# Nanobody variants against a rosid pyridoxamine kinase/phosphomethylpyrimidine kinase domain-containing protein

Target sequence: MEMQRDSGSITKDHLGFRVPHVLTVAGSDSGAGAGIQADLKACAARGVYCSTVITAVTAQNTVGVQGVDIVPEDFVAKQLRSVLSDMQVDVVVFLSYYFRIWTIV

Starting nanobody (binder), numbered sequentially: EVQLQASGGGLVQAGGSLRLSCAASRSISTILYSGWYRQAPGKQRELVASIIIDGRTGYPDSVKGRFAISRDNAENTVYLQMNSLKPEDTAVYYCNTINARLRQFWGQGTQVTVSS

This is the structural model for those sequences.
């Protein structure tokens, strides 16, 4: 196999230019108007690679939230560790109501 | 209500060092992120150090190599070691923590003043 096998190749385009990688930490919205679904769409529109950590799974549509499954704290941590142990992440975004909090500069 | 208390600021000569501490008043659940921010008069608050749950750290170029963040989980305390301080590092420094429920906690500021 002729492919390069370093972790950097996952975040590069076919021309070898490095693609920024954002890891977003948020809830999952089944209606896709918010949460990691909205974050993924925003990243794709900007040409940014986006991975996710899900803190809660909602049954949600345009009129409201019909149900919530909370992801246990240790499993939230497990998702984070899984991505960070393998992938080259440039920014982590912790989505909040009024503030986007992000780190790793 | 959980409170973060930032301390360790003060007056120091250029080239000197300070160590800031940020202690939680009670146990916070699983912490995903902690950070140190600074704000000088008339400027926007800026991130100067971050640490995430796996121990990975991040720094802007302006402080990289001079500042070091660390965490002591047993003491619920986050530290910022600041070395080779410059007058432009003069600011109020704030700590911040985010837990697994995406609850955000901020500390009170601690003043750092670096004289030439």
């Amino acid at each position: 196999m002729e492919m390069q096998r370093d972790s950097g190749s996952i975040t590069k385009d076919h021309l070898g230019f490095r693609v920024p990688h954002v890891l977003t930490v948020a809830g999952s919205d089944s209606g896709a108007g918010a949460g990691i679904q909205a974050d993924l769409k925003a990243c794709a529109a900007r040409g940014v690679y986006c991975s996710t950590v899900i803190t809660a799974v909602t049954a949600q549509n345009t009129v409201g939230v019909q149900g919530v499954d909370i992801v246990p704290e240790d499993f939230v941590a497990k998702q984070l560790r899984s991505v960070l142990s393998d992938m080259q992440v440039d920014v982590v975004v912790f989505l909040s109501y009024y503030f986007r909090i992000w780190t790793i500069v | 209500e959980v409170q973060l208390q930032a301390s360790g600021g003060g007056l120091v000569q250029a080239g000197g060092s300070l160590r800031l501490s940020c202690a939680a008043s009670r146990s916070i659940s699983t912490i995903l992120y902690s950070g140190w921010y600074r704000q000088a008069p008339g400027k926007q608050r800026e991130l100067v150090a971050s640490i995430i749950i796996d121990g990975r750290t991040g720094y802007p170029d302006s402080v990289k190599g001079r500042f070091a963040i660390s965490r002591d989980n047993a003491e619920n305390t986050v530290y910022l070691q600041m070395n080779s301080l410059k007058p432009e590092d003069t600011a109020v420094y704030y700590c911040n923590t985010i837990n697994a429920r995406l609850r955000q906690f901020w500390g009170q500021g601690t003043q750092v003043t670096v004289s030439s």

All structures and outcomes here come from computational prediction, not from measurement.

## S50R/I52R/Q104W

The S50R/I52R/Q104W variant shows far poorer predicted binding than the starting design. Originally, binder Ser50 hydrogen-bonds to target Thr103 and Ile52 meets target Leu84, both from CDR2, while CDR3 Gln104 rests against target Ile101. The variant cannot be placed reliably. The larger side chains may crowd the interface, but their effects are not separable.

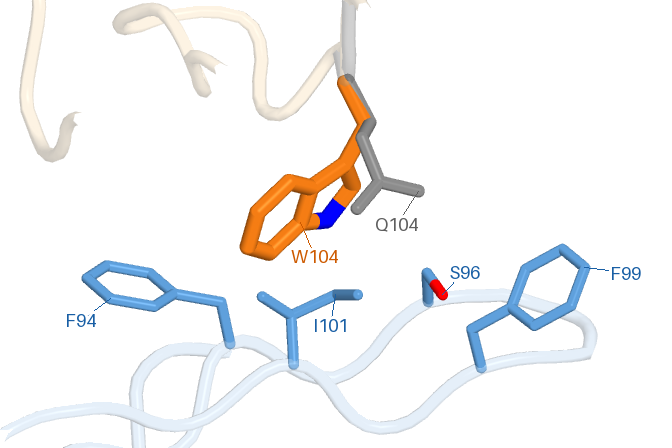
Q104W laid onto the earlier pose, with the old side chain gray, the new one orange and target Phe94, Ser96, Phe99 and Ile101 blue. Only one of the repeated predictions is pictured each time, with dashes for its possible hydrogen bonds; a bond that most other predictions lack is treated as absent in the text.

## L102Y

Following L102Y, the complex shows severely impaired predicted binding, and the starting design remains the running best. Binder Leu102 in CDR3 lies against target Val25, Thr55 and Phe94, whereas the tyrosine variant has no dependable binding geometry. This largely nonpolar site probably cannot accommodate a rigid ring tipped with a hydroxyl.

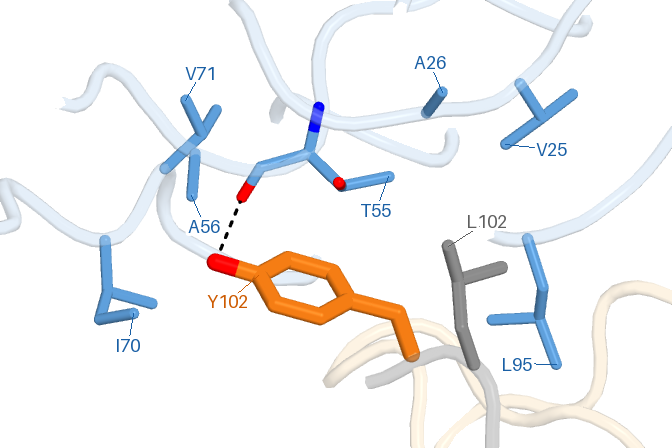
L102Y near target Val25, Thr55, Ile70 and Leu95.

## Y33L/I98E/L102T

Modelled engagement of the target by the Y33L/I98E/L102T variant wanes sharply. In CDR1, binder Tyr33 spans target Phe94, Ile101 and Thr103, but leucine reaches only Phe94. In CDR3, Glu98 merely grazes the strand where Ile98 met target Phe94 and Ile101, and Thr102 makes no lasting contact. The binder shifts, losing hydrogen bonds to target Glu73 and contact with target Leu84. Smaller or charged side chains apparently cover this hydrophobic surface poorly.

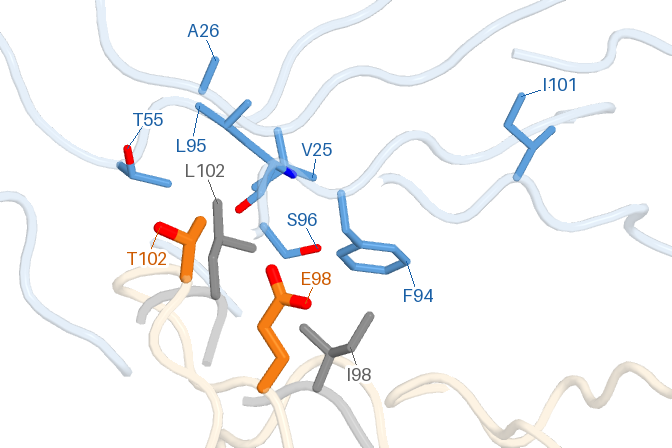
L102T and I98E near target Val25, Thr55, Phe94 and Ile101.

## L32P/R56Y/R101T

Checked in silico, L32P/R56Y/R101T looks like a major downgrade. In the running best, CDR1 Leu32 touches target Val76, Leu80 and Phe94. CDR2 Arg56 hydrogen-bonds to the backbone of target Leu84, and CDR3 Arg101 to that of target Thr55 and Val71. No credible complex emerges for the variant. Proline could distort CDR1, and losing the arginines could also contribute.

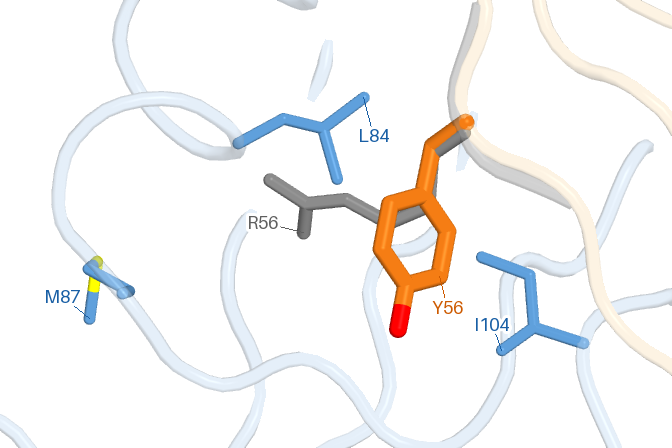
R56Y laid onto the earlier pose, near target Leu84, Met87 and Ile104.

## A100L

If A100L is applied to the binder, binding is expected to go down. At this CDR3 position, leucine touches target Glu73 just as alanine does. However, binder Thr30 loses its contact with Glu73, including both backbone and side-chain hydrogen bonds. The added bulk seems to disturb CDR1 without finding a new partner.

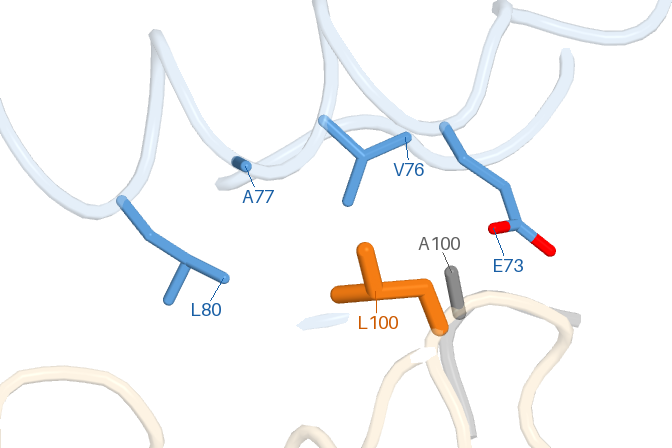
A100L near target Glu73, Val76, Ala77 and Leu80.

## L32Y/I98D

The L32Y/I98D variant shows much poorer predicted binding. Binder Leu32 and Ile98 both adjoin target Phe94 in the running best, and the variant's placement is uncertain. Tyrosine may be too large beside the target helix, and aspartate would bring charge to a nonpolar strand surface. Either could be responsible.

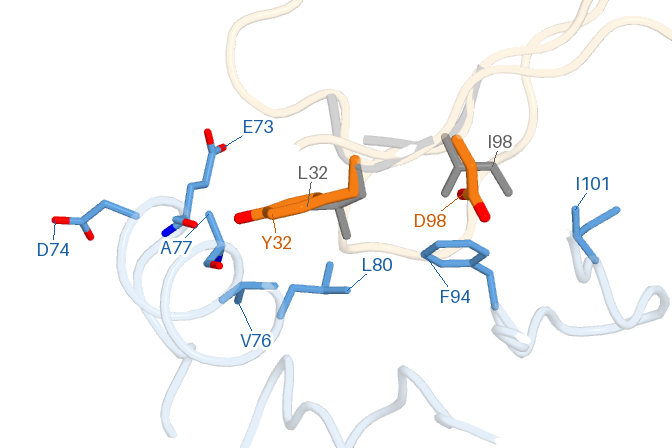
L32Y and I98D laid onto the earlier pose, near target Val76, Leu80, Phe94 and Ile101.

## A100N

Following A100N, the modelled complex shows greatly impaired binding. Binder Ala100 sits against target Glu73, and although asparagine could in principle hydrogen-bond to glutamate, no reliable arrangement is found. Taken with A100L, this suggests limited room in the starting pose, particularly for a polar group.

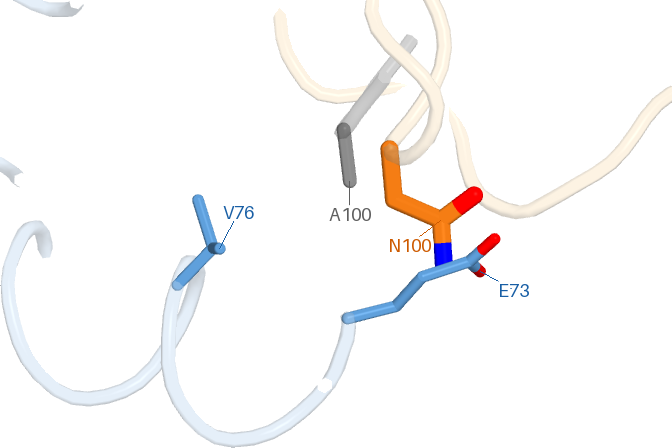
A100N laid onto the earlier pose, beside target Glu73 and Val76.

## S29N/D54Y/R56I

Predicted engagement by the S29N/D54Y/R56I variant falls steeply. These mutations alter both ends of the target helix contact: binder Ser29 hydrogen-bonds to target Glu73, while binder Asp54 and Arg56 flank target Leu84. Isoleucine cannot reproduce arginine's side-chain hydrogen bond, but without a trustworthy structure the cause remains open.

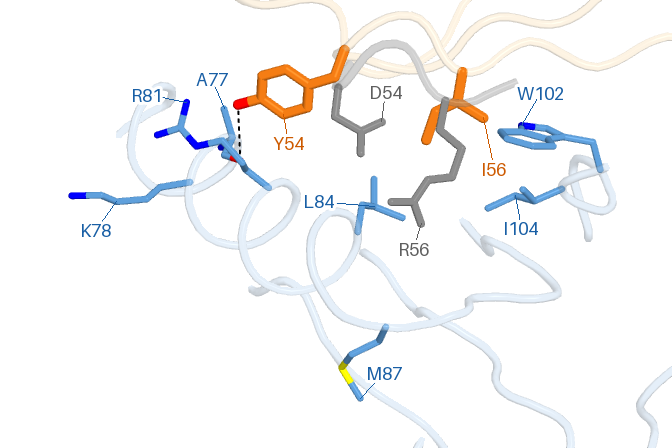
R56I and D54Y near target Arg81, Leu84, Met87 and Ile104.

## I53W/I98Y/A100N

In silico, I53W/I98Y/A100N looks like a substantial downgrade, with no well-defined complex. Aromatic rings replace binder Ile53, which touches target Leu80, and binder Ile98, which touches target Phe94 and Ile101. Because A100N is already very unfavorable alone, the result says little about either ring.

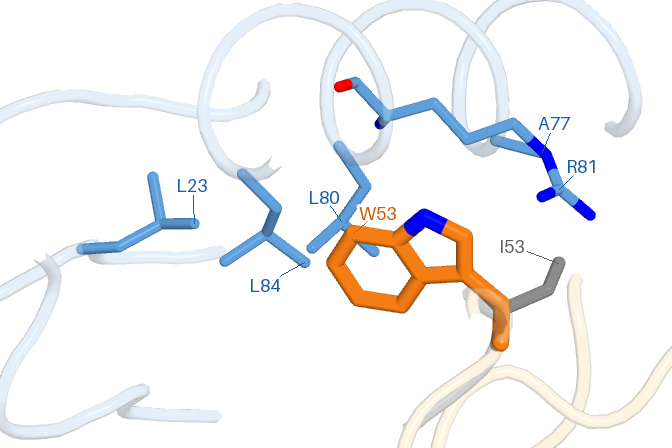
I53W laid onto the earlier pose, near target Ala77, Leu80, Arg81 and Leu84.

## R56F/A100L

If R56F/A100L is applied, binding is expected to stay roughly flat, so the running best is unchanged. Binder Phe56 gives up arginine's hydrogen bond but lies along target Arg81, Leu84 and Ser85, while binder Leu100 still touches target Glu73. Since A100L alone is unfavorable, R56F appears to compensate, although the binder adopts a different pose.

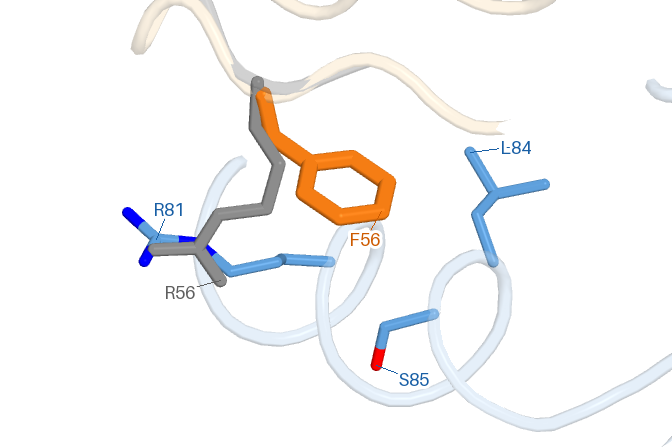
R56F near target Arg81, Leu84 and Ser85, with the old binder laid onto the new pose.

## L32Y/Q104Y

The L32Y/Q104Y variant shows far weaker predicted binding and cannot be positioned with confidence. It replaces binder Leu32, next to target Val76, Leu80 and Phe94, and binder Gln104, next to target Ile101. Both variants containing L32Y fare badly, consistent with crowding at that position, but neither isolates the mutation.

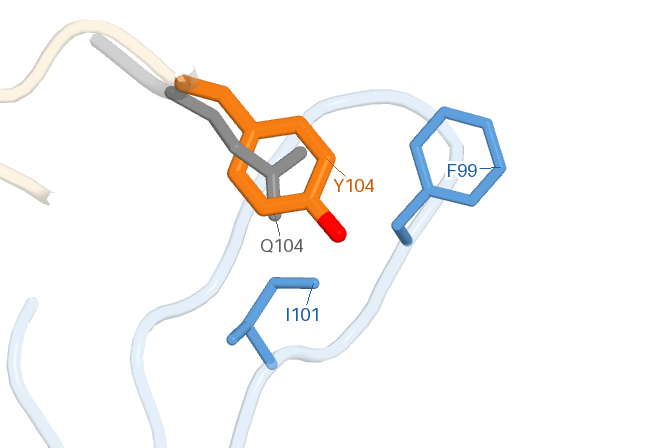
Q104Y laid onto the earlier pose, beside target Phe99 and Ile101.

## T30I/Y33F/I53L

Following T30I/Y33F/I53L, the complex shows improved predicted binding, and this variant becomes the running best. Binder Ile30 loses threonine's side-chain hydrogen bond to target Glu73, keeps the backbone one and extends to target Asp74 and Ala77. Binder Phe33 retains target Phe94 and Ile101 without needing a hydroxyl. Binder Leu53 reaches beyond target Leu80 to Ala77 and Arg81.

In CDR3, Arg101 gains contact with target Ile70 and Glu73, and Leu102 exchanges target Phe94 for Leu95. Broader nonpolar coverage of the helix is a plausible explanation, though no single mutation can be credited.

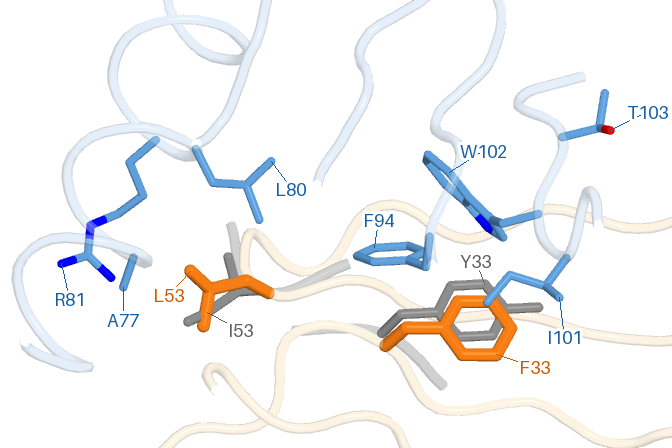
Y33F and I53L near target Ala77, Leu80, Arg81, Phe94 and Ile101.

## L32Q/L53H

Modelled engagement by the L32Q/L53H variant drops far below that of the new running best. There, binder Leu32 meets target Val76 and Phe94, and binder Leu53 covers target Ala77, Leu80 and Arg81. The variant has no convincing placement, possibly because these mostly hydrophobic surfaces offer glutamine and histidine few polar partners.

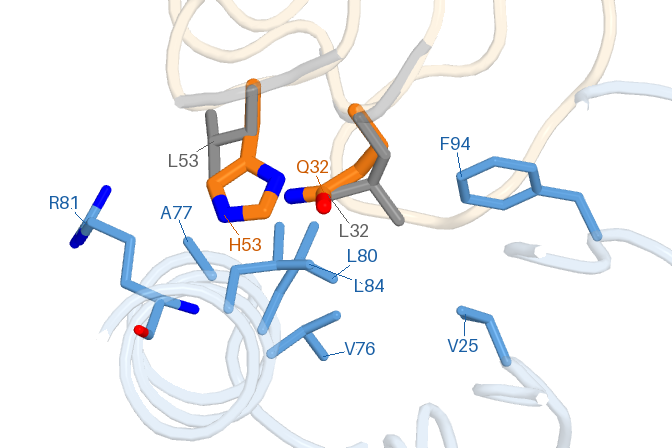
L32Q and L53H laid onto the earlier pose, near target Val76, Ala77, Leu80 and Phe94.

## T57R/L102M

Checked in silico, T57R/L102M looks like an upgrade and is carried forward. Binder Met102 keeps leucine's contacts with target Val25, Thr55 and Leu95 and adds Phe94 and Phe99. Its flexible, nonpolar chain may fit where tyrosine does not. Binder position 57 in CDR2 has no persistent target contact before or after, although an indirect contribution cannot be excluded.

Elsewhere, binder Leu47 and Ser50 engage target Thr103, and binder Ile52 reaches target Val105. Hydrogen bonds involving backbone atoms are lost between binder Ile30 and target Glu73, and between binder Arg101 and target Val71.

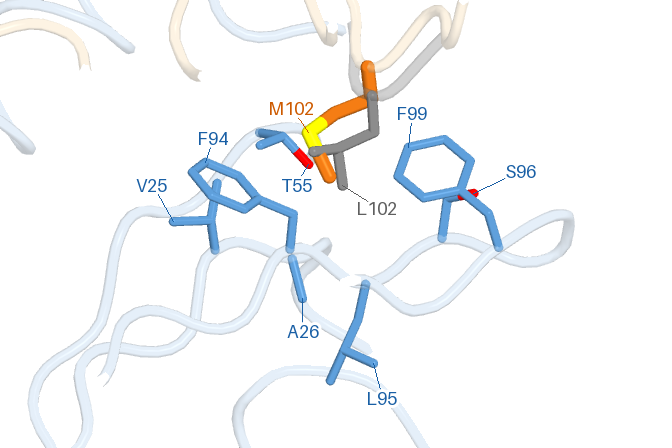
L102M near target Val25, Thr55, Phe94, Leu95 and Phe99.

## R101W

If R101W is applied, binding is predicted to go down sharply. Binder Arg101 lies against target Ile70 and Glu73, whereas tryptophan retains only Glu73. Arginine's flexibility and positive charge probably suit this acidic neighborhood better than a bulky, neutral ring.

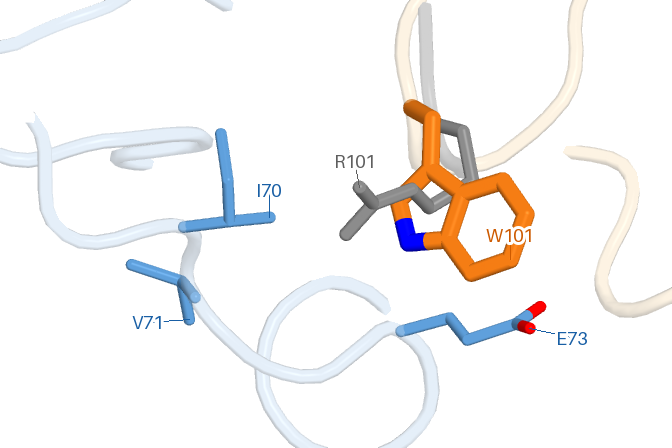
R101W beside target Ile70, Val71 and Glu73.

## F33N

The F33N variant shows poorer predicted binding. In the running best, binder Phe33 covers target Phe94, Ile101 and Thr103. Asparagine keeps Phe94 and hydrogen-bonds to Thr103 but no longer reaches Ile101, and binder Arg101 loses target Ile70. The new hydrogen bond apparently does not make up for the ring's broad nonpolar surface.

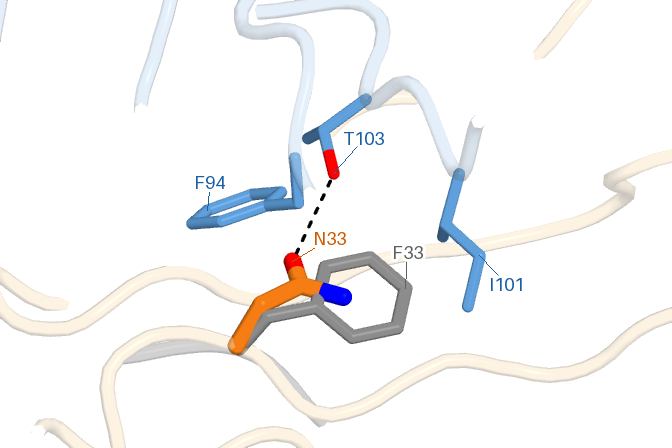
F33N beside target Phe94, Ile101 and Thr103.

## G58N

Following G58N, the modelled complex shows improved binding, making this the running best. Binder Gly58 in CDR2 only brushes target Ile104, while asparagine provides a side chain that rests against it. That added contact may outweigh the packing that binder Leu47 and Ser50 lose with target Thr103. No new hydrogen bond accounts for the gain.

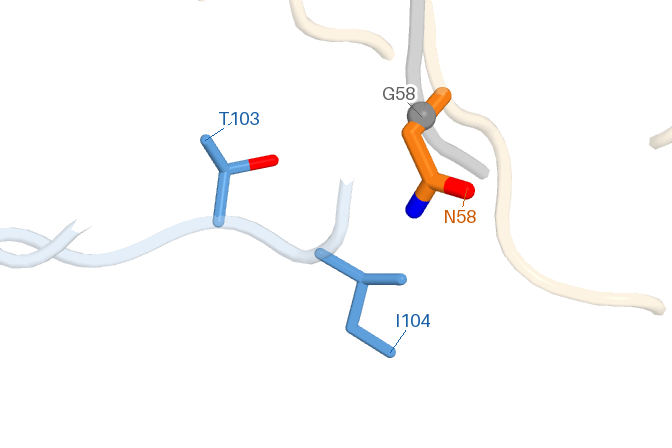
G58N beside target Thr103 and Ile104.

## S29N/D54P/R56Y

Predicted engagement by the S29N/D54P/R56Y variant wanes greatly. Binder Asn29 preserves the hydrogen bond to target Glu73. Binder Pro54 loses aspartate's contact with target Leu84 and only skims Arg81, while binder Tyr56 touches Leu84 without arginine's hydrogen bond. Binder Ile30 regains its backbone bond to Glu73 but loses target Ala77, and binder Ile52 gains target Val92. A looser CDR2 hold on the helix may explain the decline, though the mutations are not separated.

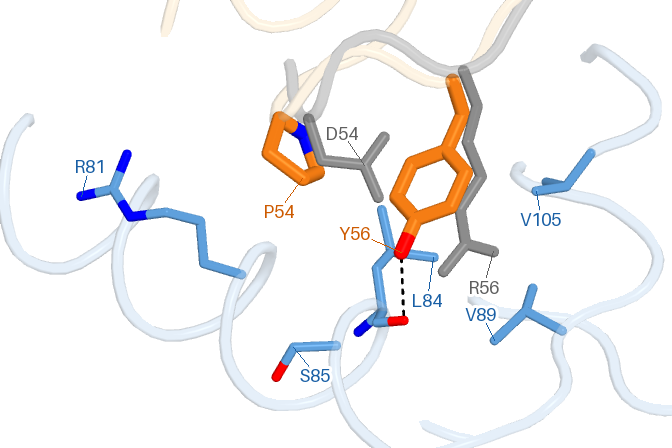
R56Y and D54P near target Arg81, Leu84 and Ser85.

## Final design

The best design overall carries T30I/Y33F/I53L/T57R/G58N/L102M. Its interface is modelled with confidence, and its predicted binding is far better than that of the starting nanobody.

Final sequence: EVQLQASGGGLVQAGGSLRLSCAASRSISIILFSGWYRQAPGKQRELVASIILDGRRNYPDSVKGRFAISRDNAENTVYLQMNSLKPEDTAVYYCNTINARMRQFWGQGTQVTVSS

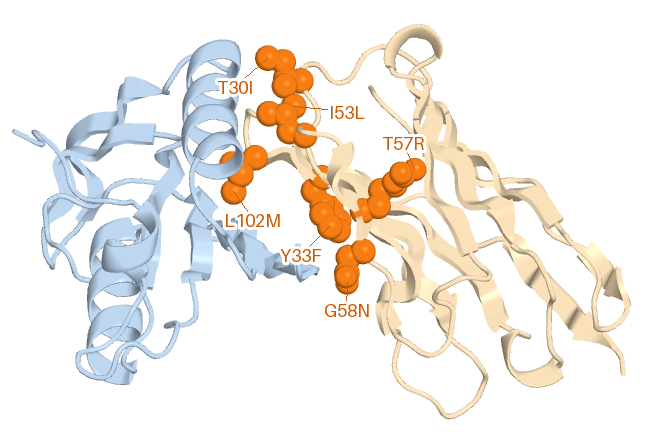
The final complex, with the target pale blue, the binder pale orange and side chains that differ from the start as orange spheres.

## What the target wants from a binder

The predictions favor nonpolar coverage of two adjoining target surfaces. Along the helix from Glu73 to Leu84, aliphatic side chains serve well, as in binder Ile30, Leu32, Ile52 and Leu53. Over the strands around target Phe94, Phe99 and Ile101, the preferred combination is an aromatic ring at binder position 33, isoleucine at 98 and flexible methionine at 102.

Polar residues complete the edges. Binder Ser29 hydrogen-bonds to target Glu73, Ser50 to target Thr103 and Arg56 to the backbone of target Leu84, although the last bond is dispensable in one alternative pose. The predictions also favor arginine at binder position 101 and small alanine at 100, both beside target Glu73, and asparagine over glycine at 58, against target Ile104.

The clearest mutations to avoid are those predicted to be unfavorable alone: L102Y, R101W, F33N, A100N and A100L. Polar or bulky replacements at binder positions 32, 53 and 98, rings at 104, and prolines at 32 or 54 also accompany large predicted losses, but that evidence comes only from combined mutations.